A nanobody against a chemotaxis-specific methylesterase

The target, chemotaxis-specific methylesterase from Pseudomonadota (possibly a single domain): MSKIRVLSVDDSALMRQIMTEIINSHSDMEMVATAPDPLVARDLIKKYNPDVLTLDVEMRAWTASIFWKN

The starting nanobody, numbered sequentially rather than by an antibody scheme: QVQLVESGGGLVQAGGSLRLACIASGRTSSIFASAWFRQAPGKEREFVAAITSVLGTTYYGESVKGRFTISRDNAKNTVYLQMNRLKPEDTAVYFCAARVFLPGSRGVVTYKTFWGQGTQVTVSS

The predicted pose of the binder on its target:
Amino acid sequence: MSKIRVLSVDDSALMRQIMTEIINSHSDMEMVATAPDPLVARDLIKKYNPDVLTLDVEMRAWTASIFWKN
Amino acid sequence: QVQLVESGGGLVQAGGSLRLACIASGRTSSIFASAWFRQAPGKEREFVAAITSVLGTTYYGESVKGRFTISRDNAKNTVYLQMNRLKPEDTAVYFCAARVFLPGSRGVVTYKTFWGQGTQVTVSS
């Protein structure tokens, strides 16, 4: 069974660490990358093609704009 | 919606102990992490400690590691901060925070942070 591949976006290094531990604690998920901002996230999404993004609600509109334009 | 109420702050002499409590209400089942932050006058808010909701993994700021302990009681929807060997530099308003997953769509999951009103801790020499 393939794992659900997750990428998390947060400008806090601590939150990226917490999210990584949360995601990797589940046998059916893996954190493939984390990003400090939506621009880095855009490049990592192209590279890793994750199944799921997690992000702060304040970043949602920016992330959606990146997805739809690219 | 999550509401957070802190309690347990007060005045204590250096070397003493206090235990803060943060009681959560509302849609608490979606909380995935809880944390304490503190803010002294004229300073930026500083991370103190965090605990994850499912596994109970704990994280501490460098300045409090070894002195403070975060814990939780899920039956009471309460997160605690045990503060030992308090120093004057621990004087601050302590804020409880909870991070909550929001419903998402199309492979995007968002979260939001809810904050309490804060409780004053004052450590005298």

All structures and effects on binding described here are computed estimates that have not been tested by experiment.

Step 1. With histidine in place of Gly107 in CDR3, predicted affinity improved over the starting design. Glycine had offered only backbone hydrogen bonding to the target's strand residue Leu53. Histidine kept this and added a hydrogen bond to the backbone of the target's Asp51, probably securing that end of the strand pairing. This variant became the parent.

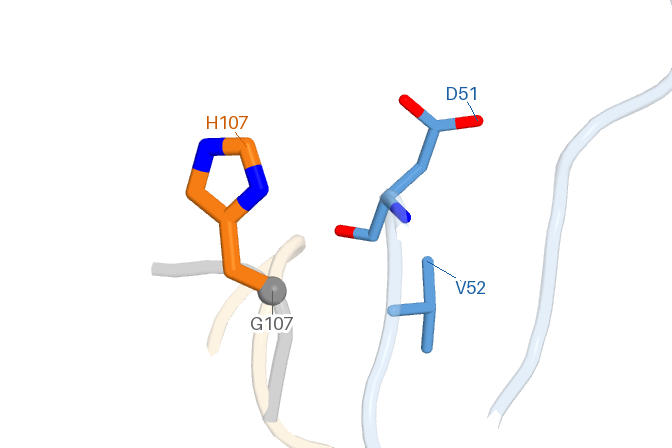
Histidine (orange, the new side chain) in place of Gly107 (gray, the old residue), with the target's Asp51 and Val52 (blue). Throughout, dashed lines are the polar contacts of just the one model drawn; the description keeps to bonds found in a majority of the models.

Step 2. Phenylalanine in place of Tyr111, also in CDR3, moved predicted binding downward. Tyrosine had hydrogen-bonded to the target's Asp10 and Val9 backbone. Phenylalanine lost those bonds, although it kept backbone pairing with the target's Leu55 and Val57, still lay against Leu55 and Asp56, and reached Met19. Added nonpolar contact apparently could not make up for the missing hydroxyl.

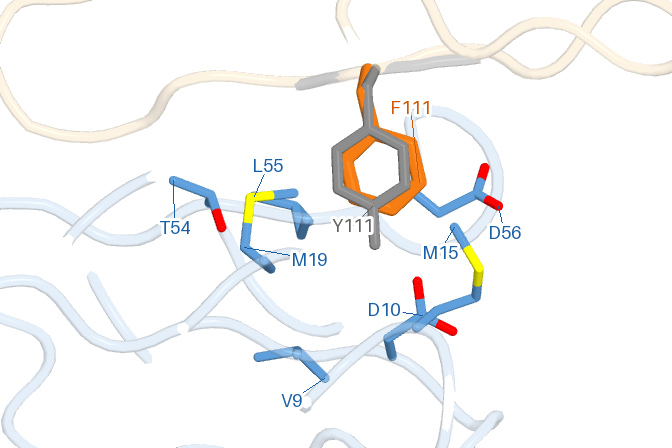
Phenylalanine in place of Tyr111, with the target's Val9, Asp10, Met19, Leu55 and Asp56.

Step 3. The binder was modified with tyrosine in place of Lys112, and its computed affinity fell. This CDR3 lysine had rested against the target's Val57. The variant could not be placed reliably on the target, so its contacts offered no explanation.

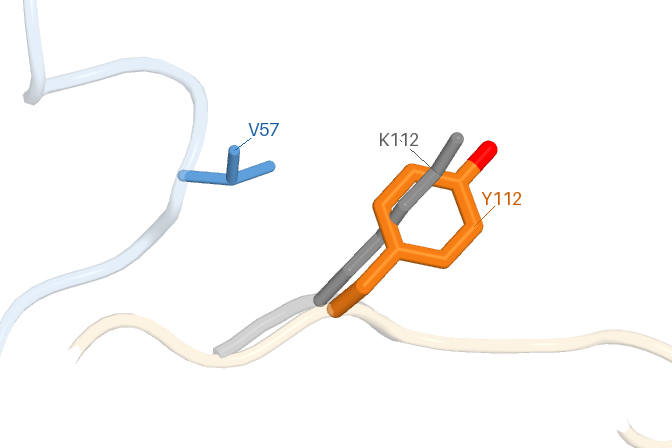
Tyrosine in place of Lys112, with the target's Val57.

Step 4. Bearing isoleucine in place of Leu102 and leucine in place of Tyr111, both in CDR3, the binder was predicted to bind less strongly. Leu102 had contacted the target's Val57, and leucine at 111 could not supply tyrosine's side-chain hydrogen bonds. The modeled arrangement was uncertain, and neither mutation could be blamed alone.

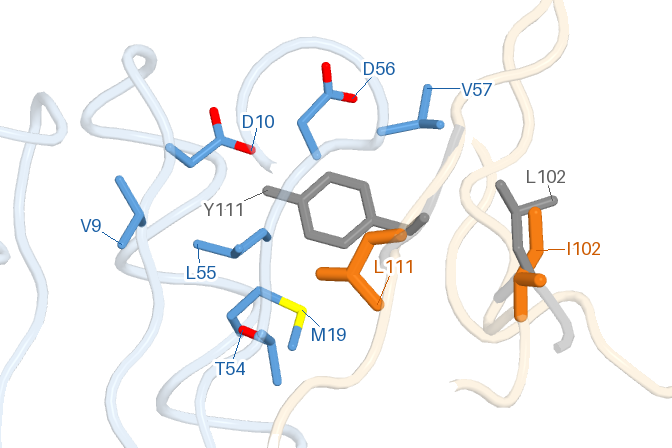
Isoleucine in place of Leu102 and leucine in place of Tyr111, with the target's Val9, Asp10, Leu55 and Val57.

Step 5. In silico, isoleucine in place of Tyr111 lowered affinity relative to the parent. Backbone pairing survived and isoleucine met the target's Met19, but the hydrogen bonds to Val9 and Asp10 disappeared, as did side-chain packing against Leu55 and Asp56. The binder's Leu102 also left the target's Val57. A branched hydrocarbon seemed to replace neither the ring nor its hydroxyl.

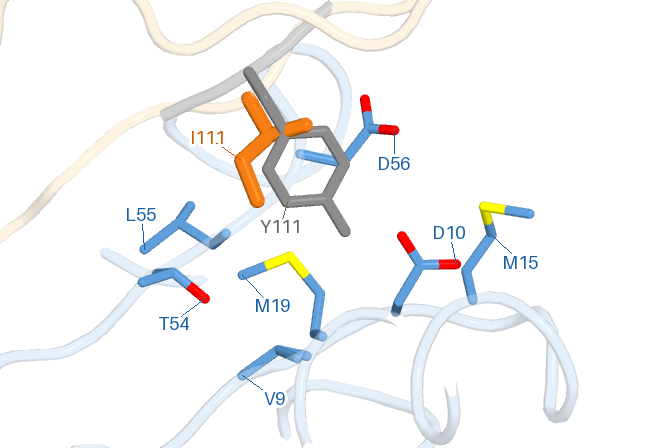
Isoleucine in place of Tyr111, with the target's Asp10, Met19, Leu55 and Asp56.

Step 6. Isoleucine in place of the binder's Leu55, in CDR2, left predicted binding about level. Leucine had leaned on the target's helical Ser25, which isoleucine only grazed. Elsewhere, the binder's Phe32 gained contact with the target's Met15, while Tyr111 lost its bond to the target's Val9 backbone. These shifts may have been minor or may have canceled out, and the parent was retained.

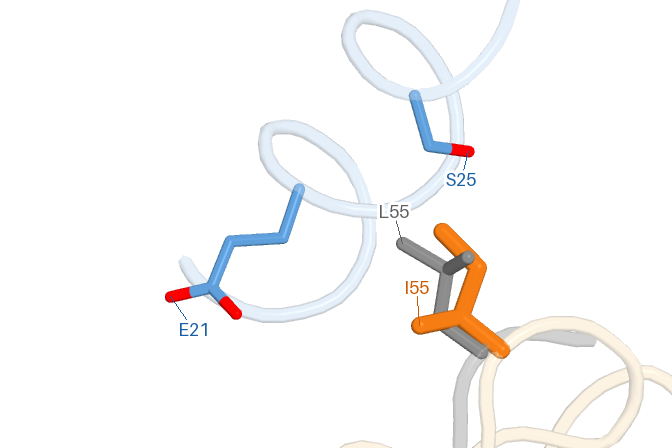
Isoleucine in place of the binder's Leu55, with the target's Glu21 and Ser25.

Step 7. With glutamate in place of Thr110 in CDR3, computed affinity held roughly steady. Threonine had touched the target's Leu55 and Val57. Glutamate kept Leu55 and formed a salt bridge with Arg60, but gave up Val57, and the binder's Tyr111 again lost its bond to the target's Val9. The charge pair may only have repaid these losses and the cost of shedding water. The mutation was not kept.

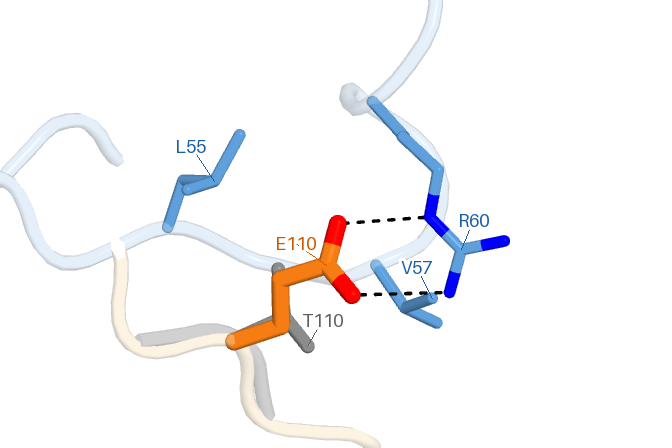
Glutamate in place of Thr110, with the target's Leu55, Val57 and Arg60.

Step 8. Carrying phenylalanine in place of Val108 and arginine in place of Tyr111, the binder was expected to bind far less strongly. Val108, in CDR3, had only brushed the target's Leu53 and Leu55. Arginine might in principle have paired with the target's Asp10, but no dependable complex emerged, and the two mutations' effects could not be separated.

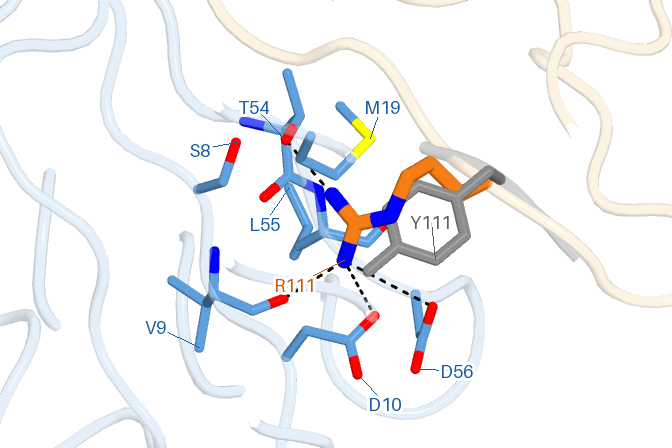
Arginine in place of Tyr111, with the target's Ser8, Val9, Asp10, Leu55 and Asp56.

Step 9. For the variant with glycine in place of Tyr111, modeled affinity declined. Its position on the target was uncertain. Removing the side chain would forfeit both ring packing and the hydrogen bond to the target's Asp10, and glycine's flexibility might also have loosened the strand pairing.

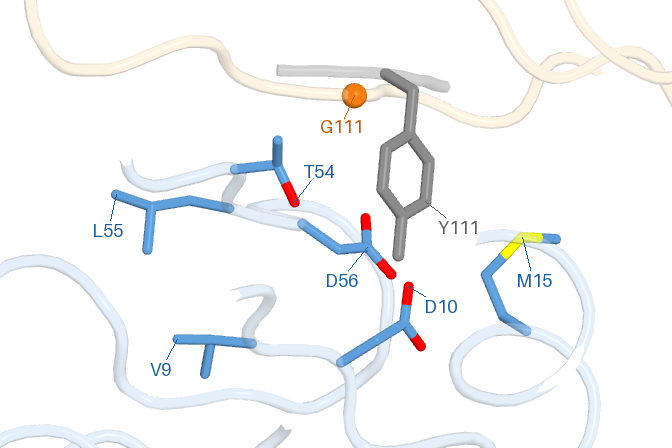
Glycine in place of Tyr111, with the target's Val9, Asp10, Leu55 and Asp56.

Step 10. Tryptophan in place of Val108 sent predicted binding downward. Where valine had made only glancing contact, the indole lay against the target's Leu53, Leu55, Thr63 and Phe67. These richer contacts did not explain the decline, though accommodating so large a ring may have carried a cost.

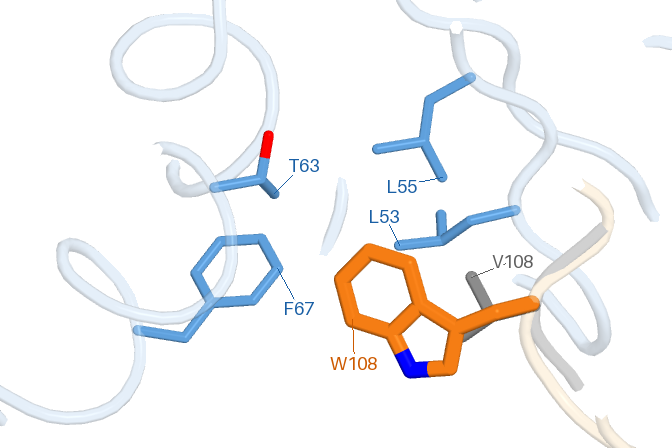
Tryptophan in place of Val108, with the target's Leu53, Leu55, Thr63 and Phe67.

Step 11. The binder received alanine in place of Thr110 and phenylalanine in place of Tyr111, and its computed affinity dropped. No trustworthy binding geometry was found. Alanine offered less surface than threonine to the target's Leu55 and Val57, but phenylalanine had already been unfavorable alone, so alanine's share remained unknown.

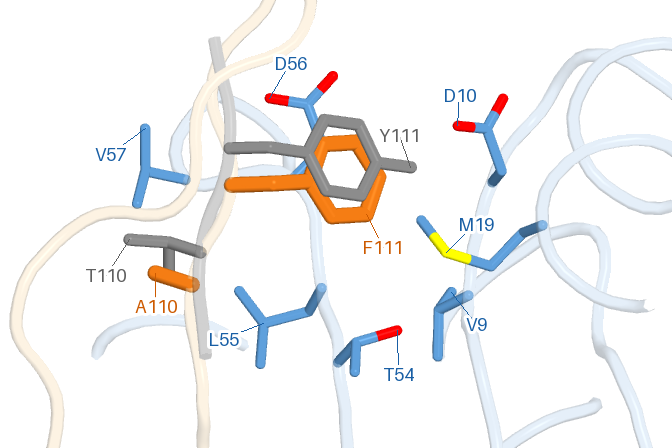
Alanine in place of Thr110 and phenylalanine in place of Tyr111, with the target's Asp10, Leu55 and Val57.

Step 12. Bearing leucine in place of Phe32 in CDR1, the binder was predicted to hold the target less tightly. The ring had spanned Met19 and Ile22 on the target's helix, whereas leucine reached only Ile22. The binder's Thr52 and Leu55 gained contacts with the target's Glu21, but these apparently did not offset the poorer cover of the nonpolar patch.

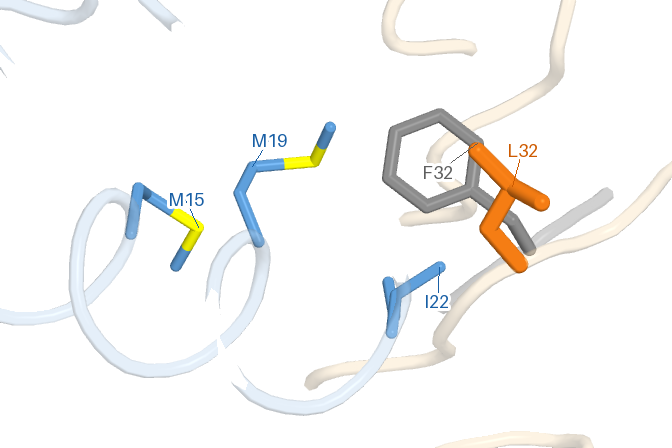
Leucine in place of Phe32, with the target's Met15, Met19 and Ile22.

Step 13. In silico, tyrosine in place of Arg99 in CDR3 raised affinity over the parent. Arginine had formed a salt bridge with the target's Asp10 and touched Met15; tyrosine kept only the Met15 contact. However, the binder's Phe32 now met the target's Met15 and Ile18, and the binder's Ala33 also reached Ile18. Closer nonpolar packing on the helix plausibly outweighed losing the salt bridge and the bond from Tyr111 to the target's Val9. This variant became the parent.

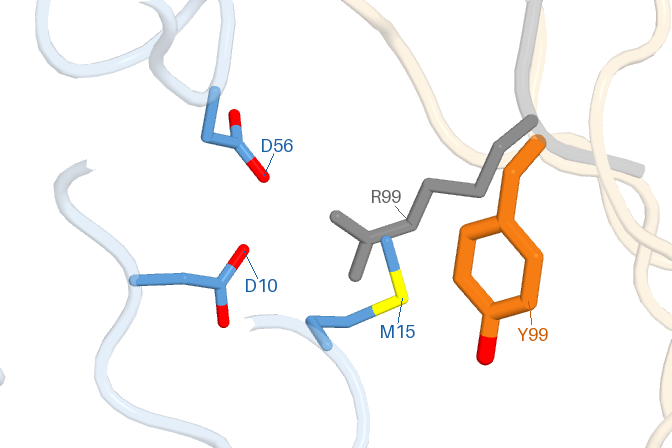
Tyrosine in place of Arg99, with the target's Asp10, Met15 and Asp56.

Step 14. Histidines in place of both Ala50 and Thr57, in CDR2, drove predicted binding sharply downward. Alanine had sat lightly by the target's Leu14 and Ile18, and threonine had hydrogen-bonded to Glu21. His50 pressed against Ile18, while His57 lost Glu21 and merely skimmed Ser25. The binder's Phe32, Ala33 and Thr52 all lost the target's Ile18, suggesting that added bulk had displaced the helix, although neither mutation was tested alone.

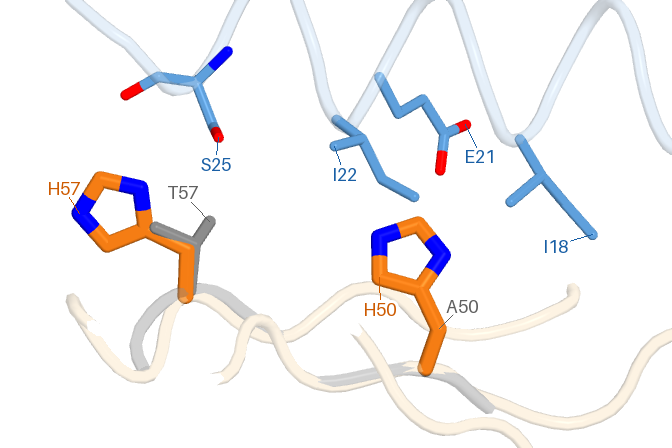
Histidines in place of Ala50 and Thr57, with the old binder laid onto the new pose and the target's Ile18, Glu21, Ile22 and Ser25.

Step 15. The binder was given valine in place of Leu102 and leucine in place of Thr110, and its computed affinity rose greatly. Valine preserved contact with the target's Val57. Leucine covered the target's Leu55 and Val57, as threonine had, and extended to Arg60. The binder's Val108 and Val109 also gained contacts with the target's Thr63 and Thr54, respectively. CDR3 appeared to fit more snugly along this largely nonpolar surface, but the credit belonged to the pair. Both mutations passed into the parent.

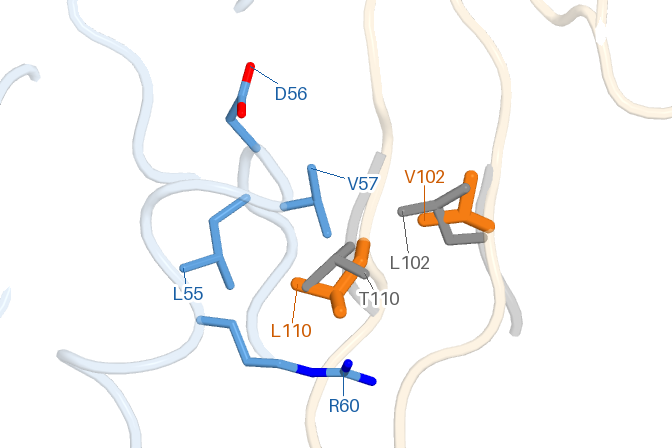
Valine in place of Leu102 and leucine in place of Thr110, with the target's Leu55, Val57 and Arg60.

Step 16. With glycine back in place of His107, the binder was expected to bind less strongly. Backbone pairing with the target's Leu53 remained, but the bond to the Asp51 backbone vanished, along with the contact histidine by then made with Trp68. The binder's Val102 and Val108 also parted from the target's Val57 and Thr63, suggesting that histidine helped seat the whole loop.

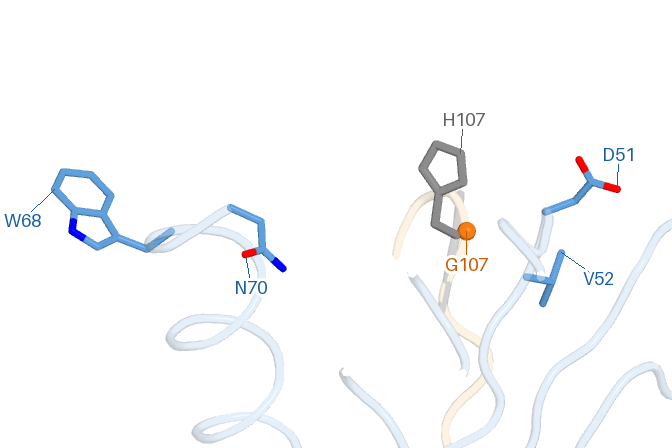
Glycine in place of His107, with the target's Asp51, Val52, Trp68 and Asn70.

Step 17. With tyrosine in place of the binder's Leu55 and glutamine in place of Arg106 in CDR3, modeled affinity declined relative to the parent. Tyrosine kept leucine's contact with the target's Glu21, added a backbone hydrogen bond there and reached Ser25. Glutamine, like arginine, scarcely engaged the target. Meanwhile, the binder's Tyr59 lost its hydrogen bond to the target's Glu21, Thr57 lost its packing there, and Val102 left the target's Val57. These losses may have outweighed the gains, but neither mutation was isolated.

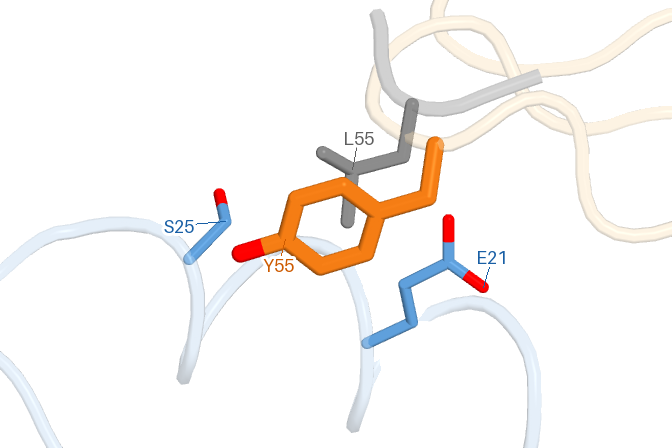
Tyrosine in place of the binder's Leu55, with the target's Glu21 and Ser25.

The best design came from step 15 and carried Tyr99, Val102, His107 and Leu110. It had a confidently modeled interface and was predicted to bind far better than the starting nanobody.

Its sequence: QVQLVESGGGLVQAGGSLRLACIASGRTSSIFASAWFRQAPGKEREFVAAITSVLGTTYYGESVKGRFTISRDNAKNTVYLQMNRLKPEDTAVYFCAAYVFVPGSRHVVLYKTFWGQGTQVTVSS

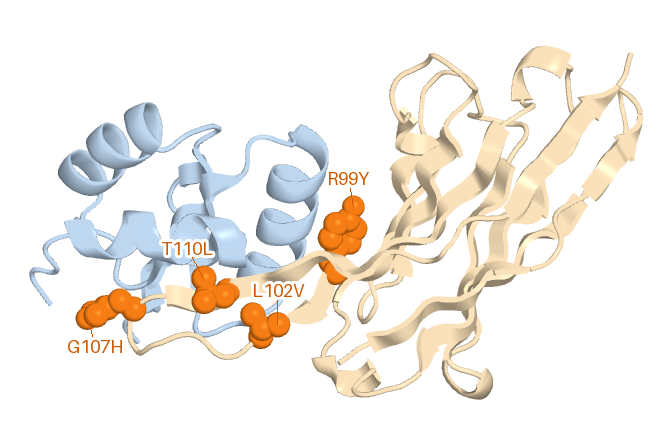
The whole final complex, with the target pale blue, the binder pale orange and the side chains that differ from the start as orange spheres.

Against this target, the predictions favored a CDR3 whose backbone at 107, 109 and 111 paired with the target's Leu53, Leu55 and Val57. Position 111 called for tyrosine, combining ring packing with a hydrogen bond to the target's Asp10, and every variant that replaced it fared worse. Histidine was preferred to glycine at 107, beside the target's Asp51 and Trp68. Leucine at 110 with valine at 102 suited the surface around the target's Val57.

On the target's helix from Leu14 to Ile22, the models favored aromatic side chains at binder positions 32 and 99, with the framework's Phe47 covering the target's Leu14. The binder's Thr52, Thr57 and Tyr59 supplied hydrogen bonds to the target's Glu21.

The predictions argued against tryptophan at 108, tyrosine at 112, histidines at 50 and 57 together, and tyrosine at 55 combined with glutamine at 106. Salt bridges to the target's Asp10 or Arg60 brought no predicted advantage over the uncharged alternatives they were compared with.